# Fitting a nanobody to a DUF4468 domain

How can a small binder suit a surface that carries both kinds of charge? The site on the DUF4468 domain-containing protein of Roseivirga pacifica combines arginines and aromatic rings on strands, a short polar loop, and acidic side chains on a helix. A partner must repay the cost of stripping water from these groups while matching their shape.

Target sequence: MAQDFPQSQWYEGSVTLDDGKTKNGVIKYDLDANSIQIAINSKIETYHASQFYTFSIIMQEDKLKRDFYVLPFKNSAGYERPTIFELIAEGTKSLLAREYIATTTSSAGSYSGYSRYGYRYPYYNPSPMGNTTRRYLAFRLFLADDQGNVVALNSKKSDVIEELGNHQKELKRFVKHEKLKVDRVADMAKLVQYFNTLENL

Starting nanobody: QVQLQESGGGLVQAGGSLRLSCAASGSIFSIYDVGWYRQAPGKQRELVAVIDDVGAYYADSVKGRFTISRDNAKNTVYLQMDSLRPEDTAVYYCNAANPGHRGGEYWGQGTQVTVSS

A model of the two together, with the target as the first chain:
Amino acid sequence: MAQDFPQSQWYEGSVTLDDGKTKNGVIKYDLDANSIQIAINSKIETYHASQFYTFSIIMQEDKLKRDFYVLPFKNSAGYERPTIFELIAEGTKSLLAREYIATTTSSAGSYSGYSRYGYRYPYYNPSPMGNTTRRYLAFRLFLADDQGNVVALNSKKSDVIEELGNHQKELKRFVKHEKLKVDRVADMAKLVQYFNTLENL
Amino acid sequence: QVQLQESGGGLVQAGGSLRLSCAASGSIFSIYDVGWYRQAPGKQRELVAVIDDVGAYYADSVKGRFTISRDNAKNTVYLQMDSLRPEDTAVYYCNAANPGHRGGEYWGQGTQVTVSS
């Protein structure tokens, strides 16, 4: 049941604790709890984001390595605390993500979903009254600068481009030419990678 | 356009409980921090509680008595208020704010909570 979502499964991986020590084992991450569990020799240890710097996991199906980092982040009410982010694209500006399970309701027999990399399948729970409540993996996106400052991104193209800072004309042209959608992780990765290429020229 | 609608306010005796609800139109809770603020007559609006995708946070004056929670399926945030005091008397406002630069902010019209001694 819970095995259909990445956060409910265990993956081979490693964690680097705040004392610098690295532990290898099988990791289950929980972004809502801002924590991970690691199983080592049948013993389960739990670490909150305040207790480690980074962890990595290897996805079983495609052997994709996923890297997660803990960075300070301030919410809209001014509370700052260590927060787990997934690294999606690295450079002068880095694209970060936090996945969550989103829900929508549609007429019976209609299904849709979203994948972080375009290869994940949607999840769903049909309702008893014939309406379909769909659960699917979605992402909040963030940018980090080279100082570790993190800002959340919104769903407006002009605001995303402005947040990148430099190369405004080139970025606007690229988004238009490639027909990028800012609500798609793969497209945002292309945009941020393009920005980082421009920064190296 | 996003609209926030509060409900659940009313008159209650000291020591009692109320549960406030904030329902949103659209999928606002997928990218917004959602919070409760309150304003007593003659005072500035103050934060009561906020929930983001990492956790819940409370003003010191309500910690241990109030609980904020979220139901993303219903697009609704709740404020359970226990052990109410006359000092909790205020208009309570729901707020949804994007933590990002230029993300925007939405407010409900507010719901009155009155705690009699």
């Amino acid at each position: 049941m819970a095995q259909d979502f990445p956060q409910s499964q265990w993956y081979e991986g490693s964690v680097t604790l705040d004392d610098g020590k690295t532990k290898n084992g099988v990791i289950k991450y929980d972004l809502d709890a801002n924590s991970i569990q690691i199983a080592i020799n049948s013993k389960i240890e739990t670490y909150h984001a305040s207790q480690f710097y980074t962890f990595s996991i290897i996805m079983q199906e495609d052997k994709l390595k996923r890297d997660f980092y803990v960075l300070p982040f301030k919410n809209s009410a001014g509370y700052e605390r260590p927060t787990i982010f997934e690294l999606i694209a690295e450079g002068t500006k880095s694209l970060l993500a936090r996945e969550y399970i989103a829900t929508t309701t549609s007429s019976a027999g209609s299904y849709s979903g979203y994948s972080r990399y375009g290869y994940r399948y949607p999840y769903y729970n049909p309702s008893p009254m014939g309406n379909t409540t769909r659960r699917y993996l979605a992402f909040r996106l963030f940018l980090a600068d080279d100082q570790g400052n993190v800002v959340a991104l919104n769903s407006k193209k002009s605001d995303v481009i402005e947040e990148l800072g430099n190369h405004q004309k080139e970025l606007k042209r690229f988004v238009k030419h490639e027909k990028l959608k800012v609500d798609r992780v793969a497209d945002m990765a292309k945009l941020v990678q393009y920005f980082n290429t421009l920064e190296n020229l | 356009q996003v609209q926030l609608q509060e409900s659940g306010g009313g008159l209650v005796q000291a020591g009692g409980s109320l549960r406030l609800s904030c329902a949103a139109s659209g999928s606002i809770f997928s990218i917004y921090d959602v919070g409760w603020y309150r304003q007593a007559p003659g005072k500035q609006r103050e934060l009561v509680a906020v929930i983001d995708d990492v956790g819940a946070y409370y003003a010191d004056s309500v910690k241990g008595r109030f609980t904020i929670s979220r139901d993303n399926a219903k697009n609704t945030v709740y404020l359970q208020m226990d052990s109410l005091r006359p000092e909790d008397t205020a208009v309570y406002y729901c707020n949804a704010a994007n933590p990002g630069h230029r993300g925007g902010e939405y407010w409900g019209q507010g719901t009155q909570v009155t705690v009699s001694s």

All structures and binding effects here come from computation, not experiment. Numbering runs sequentially along each chain rather than following an antibody scheme. Edits are always in the binder, and each mutant is made from and compared with the incumbent, the best design so far.

## I31L/N98S

Problem: Is the I31L/N98S mutant predicted to bind more tightly than the starting design?

Solution: Yes, it is predicted to bind more tightly, and it becomes the incumbent. The edited residues make little contact: CDR1 position 31 grazes target Arg140 before and after, while CDR3 position 98 goes from brushing target Ala152, Leu153 and Asn154 to brushing Ser76. Elsewhere, binder Ser30 gains a backbone hydrogen bond to target Arg140, and binder His101 now packs on target Val151 and hydrogen-bonds to Glu163. The benefit may be indirect, through better-seated loops, and neither edit can be credited alone.

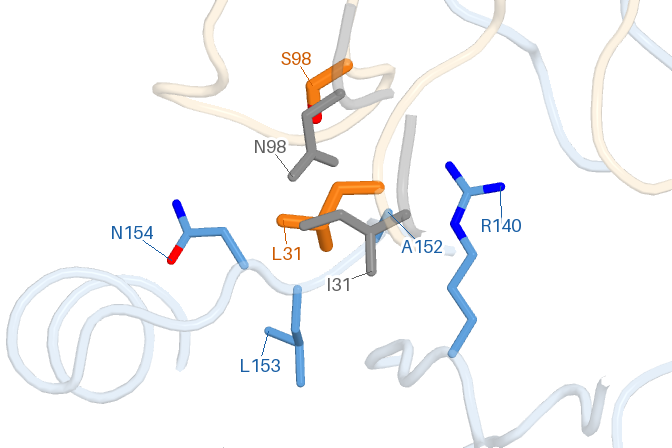
I31L/N98S near target Arg140, Ala152 and Asn154, with old side chains gray, new ones orange and target residues blue. Each close-up shows one of several predicted models, with close polar atoms joined by dashes; the discussion ignores those that don't recur across predictions.

## Y58I/H101Y

Problem: Is Y58I/H101Y neutral for predicted binding?

Solution: No, it is computed to be highly detrimental. In CDR2, position 58 loses its light touch on target Tyr79. In CDR3, Tyr101 gives up histidine's contact with target Val151 and hydrogen bond to Glu163, bonding instead to Ala152, Asn154 and Glu162. Binder Pro99 and Arg102 both lose packing, suggesting that the larger ring displaces its neighbours.

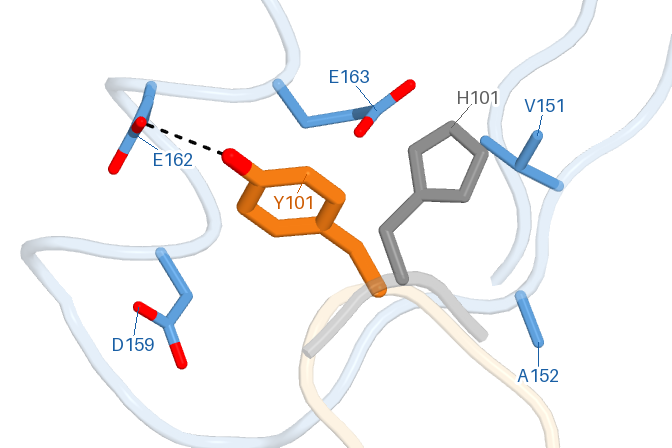
H101Y beside target Val151, Glu162 and Glu163.

## P99D/R102Y

Problem: Give a verdict on P99D/R102Y: tighter, looser or the same predicted binding?

Solution: Much looser, and no reliable pose is predicted. In the incumbent's CDR3, Pro99 rests on target Phe73, Asn75 and Ser76, while Arg102 forms salt bridges with target Glu162 and Glu163. Putting a carboxylate where a rigid, nonpolar ring meets phenylalanine is plausibly costly, though the edits are not separated.

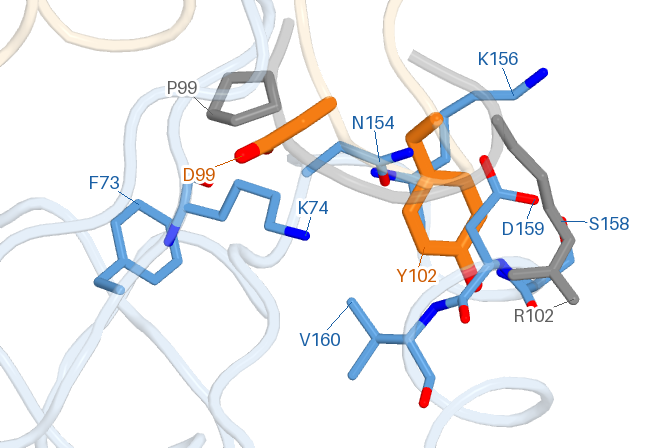
P99D/R102Y overlaid on the earlier pose, near target Phe73, Asn154 and Asp159.

## D53N

Problem: Is D53N expected to bind more tightly than the incumbent?

Solution: No; predicted binding is far weaker, with no dependable pose. Asp53 in CDR2 forms salt bridges with target Arg81, Arg98 and Arg140. Asparagine has nearly the same shape but no charge, so this arginine cluster appears to need an anion.

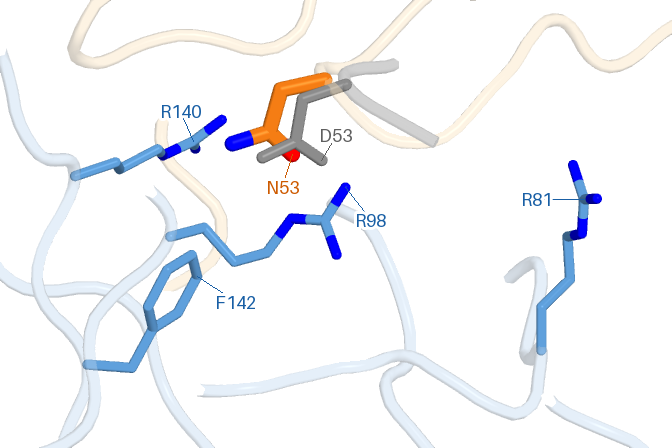
D53N among target Arg81, Arg98 and Arg140.

## L31I/H101Y

Problem: Does L31I/H101Y leave computed binding unchanged?

Solution: No, it is predicted to be detrimental. The restored Ile31 packs on target Asn154, where leucine only grazes Arg140. Tyr101 merely brushes target Glu163, losing histidine's hydrogen bond there and its packing on Val151. Histidine probably fits this spot better, although the reversion may contribute.

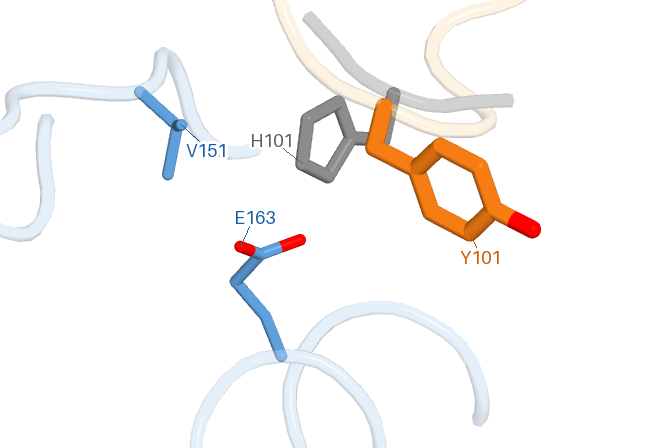
H101Y with target Val151 and Glu163.

## D52Y

Problem: Is binding predicted to be tighter, looser or the same with D52Y?

Solution: Far looser in the prediction, which cannot place the binder with confidence. Asp52 in CDR2 hydrogen-bonds to target Asn75 and pairs with Arg81. Tyrosine removes the charge and probably crowds a space suited to a short side chain.

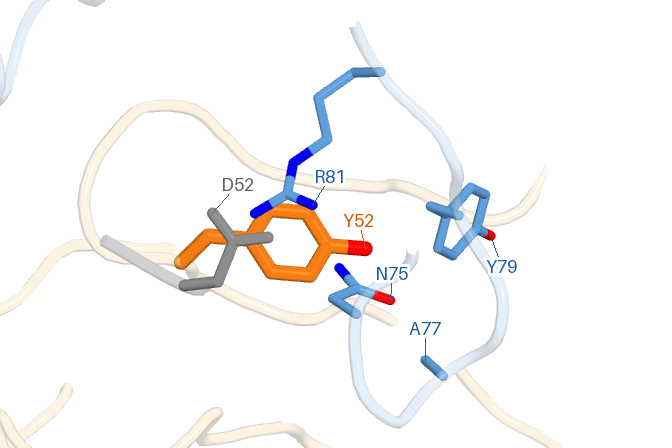
D52Y superimposed on the earlier pose, by target Asn75, Tyr79 and Arg81.

## D33E/Y57D

Problem: Does D33E/Y57D improve on the incumbent's predicted binding?

Solution: No; modelled binding is much weaker, and the pose is uncertain. In the incumbent, Asp33 in CDR1 hydrogen-bonds to both the backbone and side chain of target Ser76. Tyr57 in CDR2 lies against target Tyr79 and Arg81, hydrogen-bonding to the latter. One edit lengthens a side chain and the other removes a ring, and this mutant cannot apportion the loss.

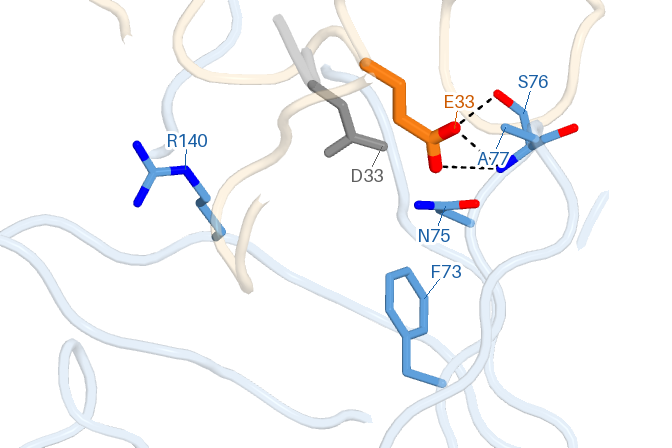
D33E near target Asn75, Ser76 and Ala77.

## A97L/S98L

Problem: Is A97L/S98L a neutral change in the prediction?

Solution: No, it is predicted to be very harmful, and no trustworthy pose emerges. Binder Ala97 and Ser98, early in CDR3, only skim target Ser76. Light contact need not mean spare room: the leucines may crowd that polar loop or reshape CDR3.

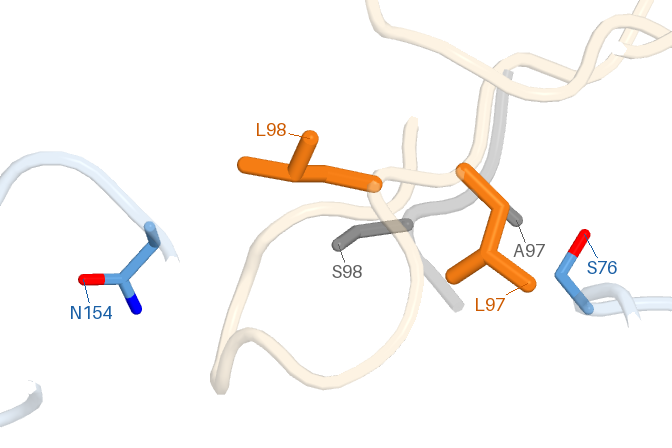
A97L/S98L laid onto the earlier pose, with target Ser76 and Asn154.

## V54I

Problem: What is the computed verdict on V54I: tighter, looser or the same?

Solution: Tighter by prediction, so this mutant becomes the incumbent. Valine and isoleucine at this CDR2 position both pack on target Asn34 and Arg81, so the contacts alone do not explain the gain. The extra carbon may fill the space beside the arginine's aliphatic stem more completely.

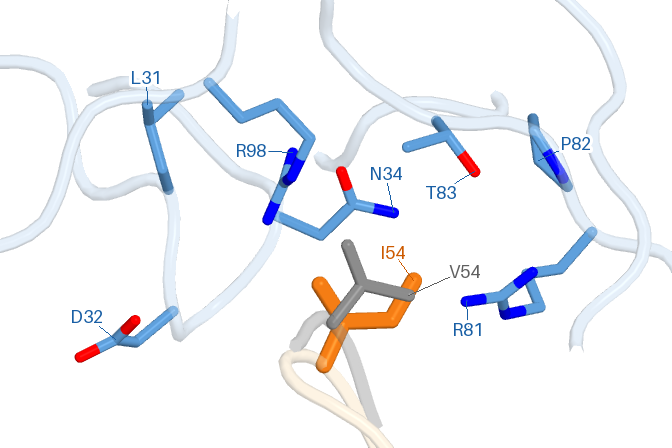
V54I with target Asn34, Arg81 and Thr83.

## D33E

Problem: Is D33E alone predicted to bind more tightly than the incumbent?

Solution: No; computed binding is far weaker. Glu33 keeps the hydrogen bonds to target Ser76 and adds packing on Asn75, but the binder shifts. Despite some new contacts, binder Asp52 loses its salt bridge to target Arg81, Ile54 leaves target Asn34, and Pro99 leaves target Phe73. The longer side chain seems to keep its own bonds at the expense of others, and could suffice to explain the D33E/Y57D result.

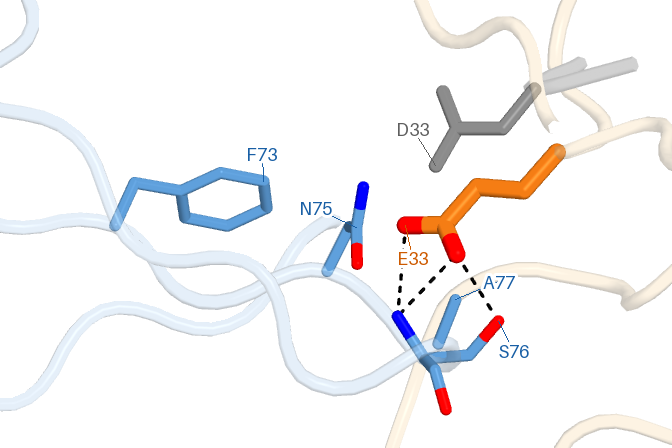
D33E beside target Phe73, Asn75 and Ser76.

## D33G/R102P

Problem: Is D33G/R102P neutral as far as modelled binding goes?

Solution: No, it is predicted to be severely detrimental, leaving the pose unresolved. Glycine has no side chain to hold target Ser76. Proline cannot reproduce binder Arg102's salt bridges, and its lack of an amide hydrogen may also threaten the backbone bond to target Asn154. Either edit could be responsible.

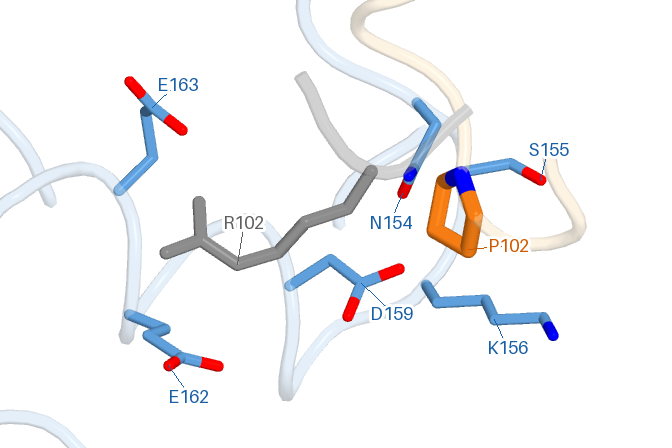
R102P overlaid on the earlier pose, near target Asn154, Glu162 and Glu163.

## R102A

Problem: Give a verdict on R102A: is predicted binding tighter, looser or the same?

Solution: Looser, according to the prediction. Binder Arg102 packs on target Asp159 and Glu162, pairs with Glu162 and Glu163, and makes a backbone bond to Asn154. Alanine just grazes Asn154 and Asp159, and binder residues 57, 58 and 101 also lose contacts. Size and charge disappear together, so either may matter.

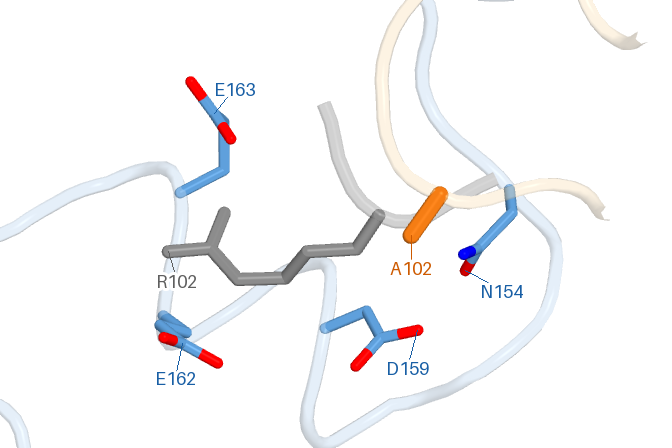
R102A facing target Asn154, Asp159, Glu162 and Glu163.

## G100W/H101Y

Problem: Is G100W/H101Y expected to bind more tightly than the incumbent?

Solution: No; predicted binding is much weaker. Binder Gly100 hardly touches target Ala152, whereas tryptophan packs on target Phe73, Arg81, Thr83, Arg98 and Phe142 in a shifted pose. Binder Tyr101 leaves the Val151 and Glu163 patch, and binder Asp53 loses its salt bridge to target Arg98. The indole seems to intrude on the arginine cluster, trading a charge pair for packing.

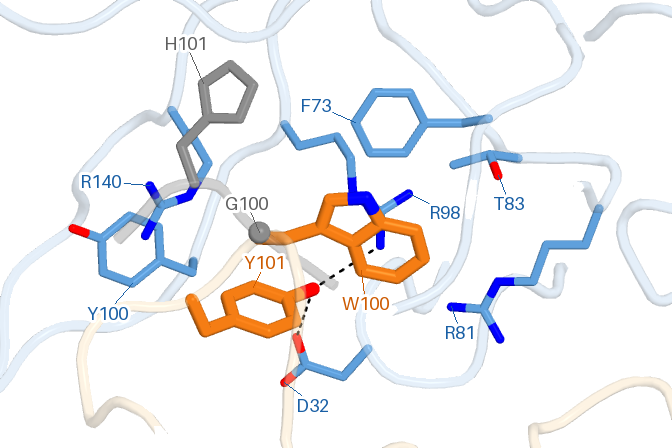
G100W/H101Y near target Phe73, Arg81 and Arg98, with the old binder laid onto the new pose.

## D52E/R102E

Problem: Does D52E/R102E leave predicted binding as it is?

Solution: No, it is computed to be strongly detrimental. The binder adopts a different pose, in which Glu52 retains aspartate's links to target Asn75 and Arg81 but Glu102 has no stable contact. Repulsion from the target's acidic helix is a likely cause, though the added length at 52 may also count.

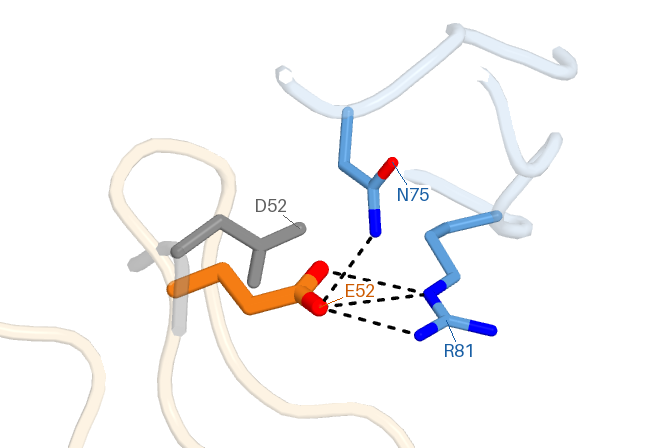
D52E with target Asn75 and Arg81.

## D53G/G103I

Problem: Is D53G/G103I predicted to be tighter, looser or the same?

Solution: Much looser, with no convincing pose predicted. Gly53 removes the carboxylate from the target's arginine cluster, while Ile103 adds bulk in CDR3 where glycine brushes target Asn154. Given D53N, the lost charge could be explanation enough.

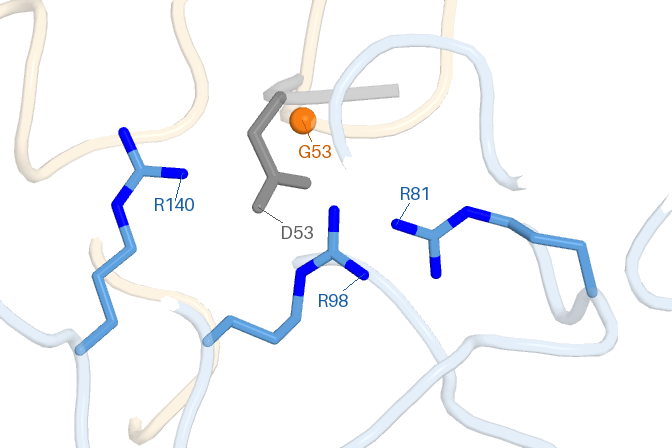
D53G placed on the earlier pose, among target Arg81, Arg98 and Arg140.

## Y57D/R102Y

Problem: Is Y57D/R102Y predicted to bind more tightly than the incumbent?

Solution: No, predicted binding is essentially unchanged, and the incumbent stays. Binder Asp57 exchanges tyrosine's packing and hydrogen bond with target Arg81 for a salt bridge, keeps touching Tyr79 and bonds to Asn75. Binder Tyr102 loses arginine's salt bridges but packs along the target helix and keeps the backbone bond to Asn154. Gains and losses may cancel. Both edits are tolerated here, which points to P99D as the main trouble in P99D/R102Y.

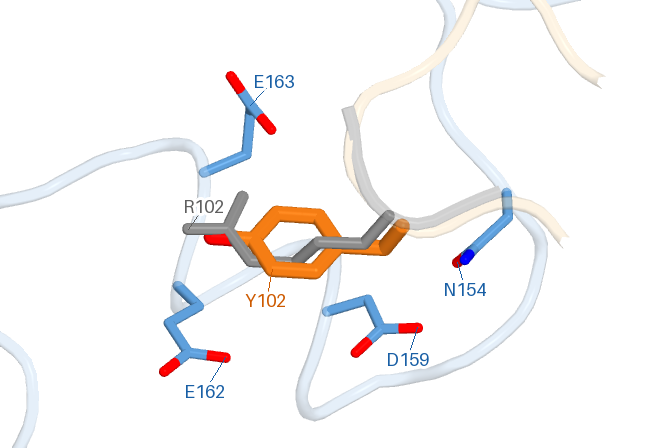
R102Y beside target Asn154, Asp159, Glu162 and Glu163.

## Y57E/R102Y

Problem: Is Y57E/R102Y neutral for computed binding?

Solution: No, it is predicted to be beneficial, and it becomes the incumbent. Binder Glu57 forms a salt bridge with target Arg81 while preserving tyrosine's packing on both Tyr79 and Arg81. Tyr102 again lies against target Asp159 and Glu162, and binder Phe29 gains a backbone bond to target Arg140. Only position 57 differs from the previous mutant, so glutamate outperforms aspartate here, probably because its longer chain supplies both packing and charge.

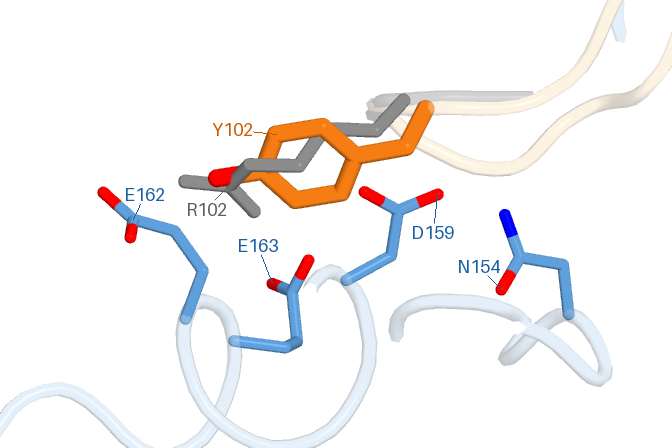
R102Y with target Asn154, Asp159 and Glu162.

## D53G

Problem: Give a verdict on D53G alone: tighter, looser or the same predicted binding?

Solution: Far looser in the prediction. Asp53's salt bridges to target Arg98 and Arg140 give way to a faint touch on Arg140. Binder Ile54 moves from target Asn34 to Phe73 and Thr83, while binder Phe29 and Pro99 lose contacts. The nearby acids at binder positions 52 and 57 apparently cannot stand in for this one.

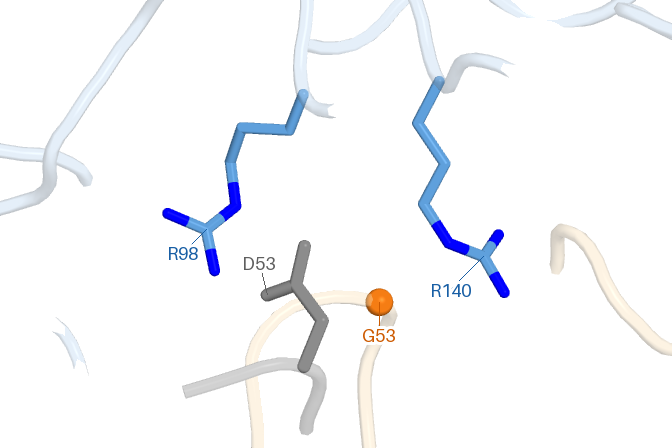
D53G near target Arg98 and Arg140.

## What this target wants

The best design overall carries I31L/V54I/Y57E/N98S/R102Y. It is predicted to bind far better than the starting nanobody, with a confidently modelled interface.

Final sequence: QVQLQESGGGLVQAGGSLRLSCAASGSIFSLYDVGWYRQAPGKQRELVAVIDDIGAEYADSVKGRFTISRDNAKNTVYLQMDSLRPEDTAVYYCNAASPGHYGGEYWGQGTQVTVSS

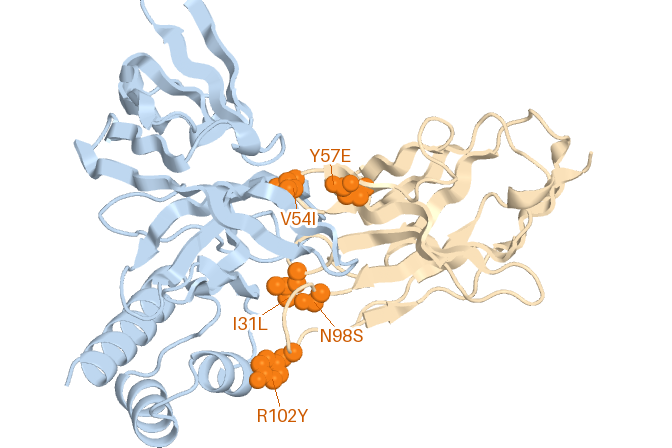
The whole final complex, with the target pale blue, the binder pale orange and side chains that differ from the start as orange spheres.

The predictions favor an acidic CDR2 against the target's arginines: Asp53 for Arg98 and Arg140, Asp52 for Asn75 and Arg81, and Glu57 reaching Arg81 while packing on Tyr79. Beside these, isoleucine is preferred to valine at binder position 54. In CDR1, they favor the short Asp33 for holding target Ser76.

In CDR3, they favor keeping Pro99 on target Phe73 and His101 on target Val151 and Glu163, though neither is edited alone. Position 102 seems to need a large side chain along the acidic helix, with arginine serving, or tyrosine when paired with an acid at 57. Leu31 and Ser98 are supported as a pair.

The predictions argue against removing the charge at binder position 53, lengthening Asp33, or putting tyrosine at 52 or alanine at 102. Less certainly, since these edits come in pairs, they disfavor bulk at 97, 98 and 100, tyrosine at 101, and acids at 99 or 102.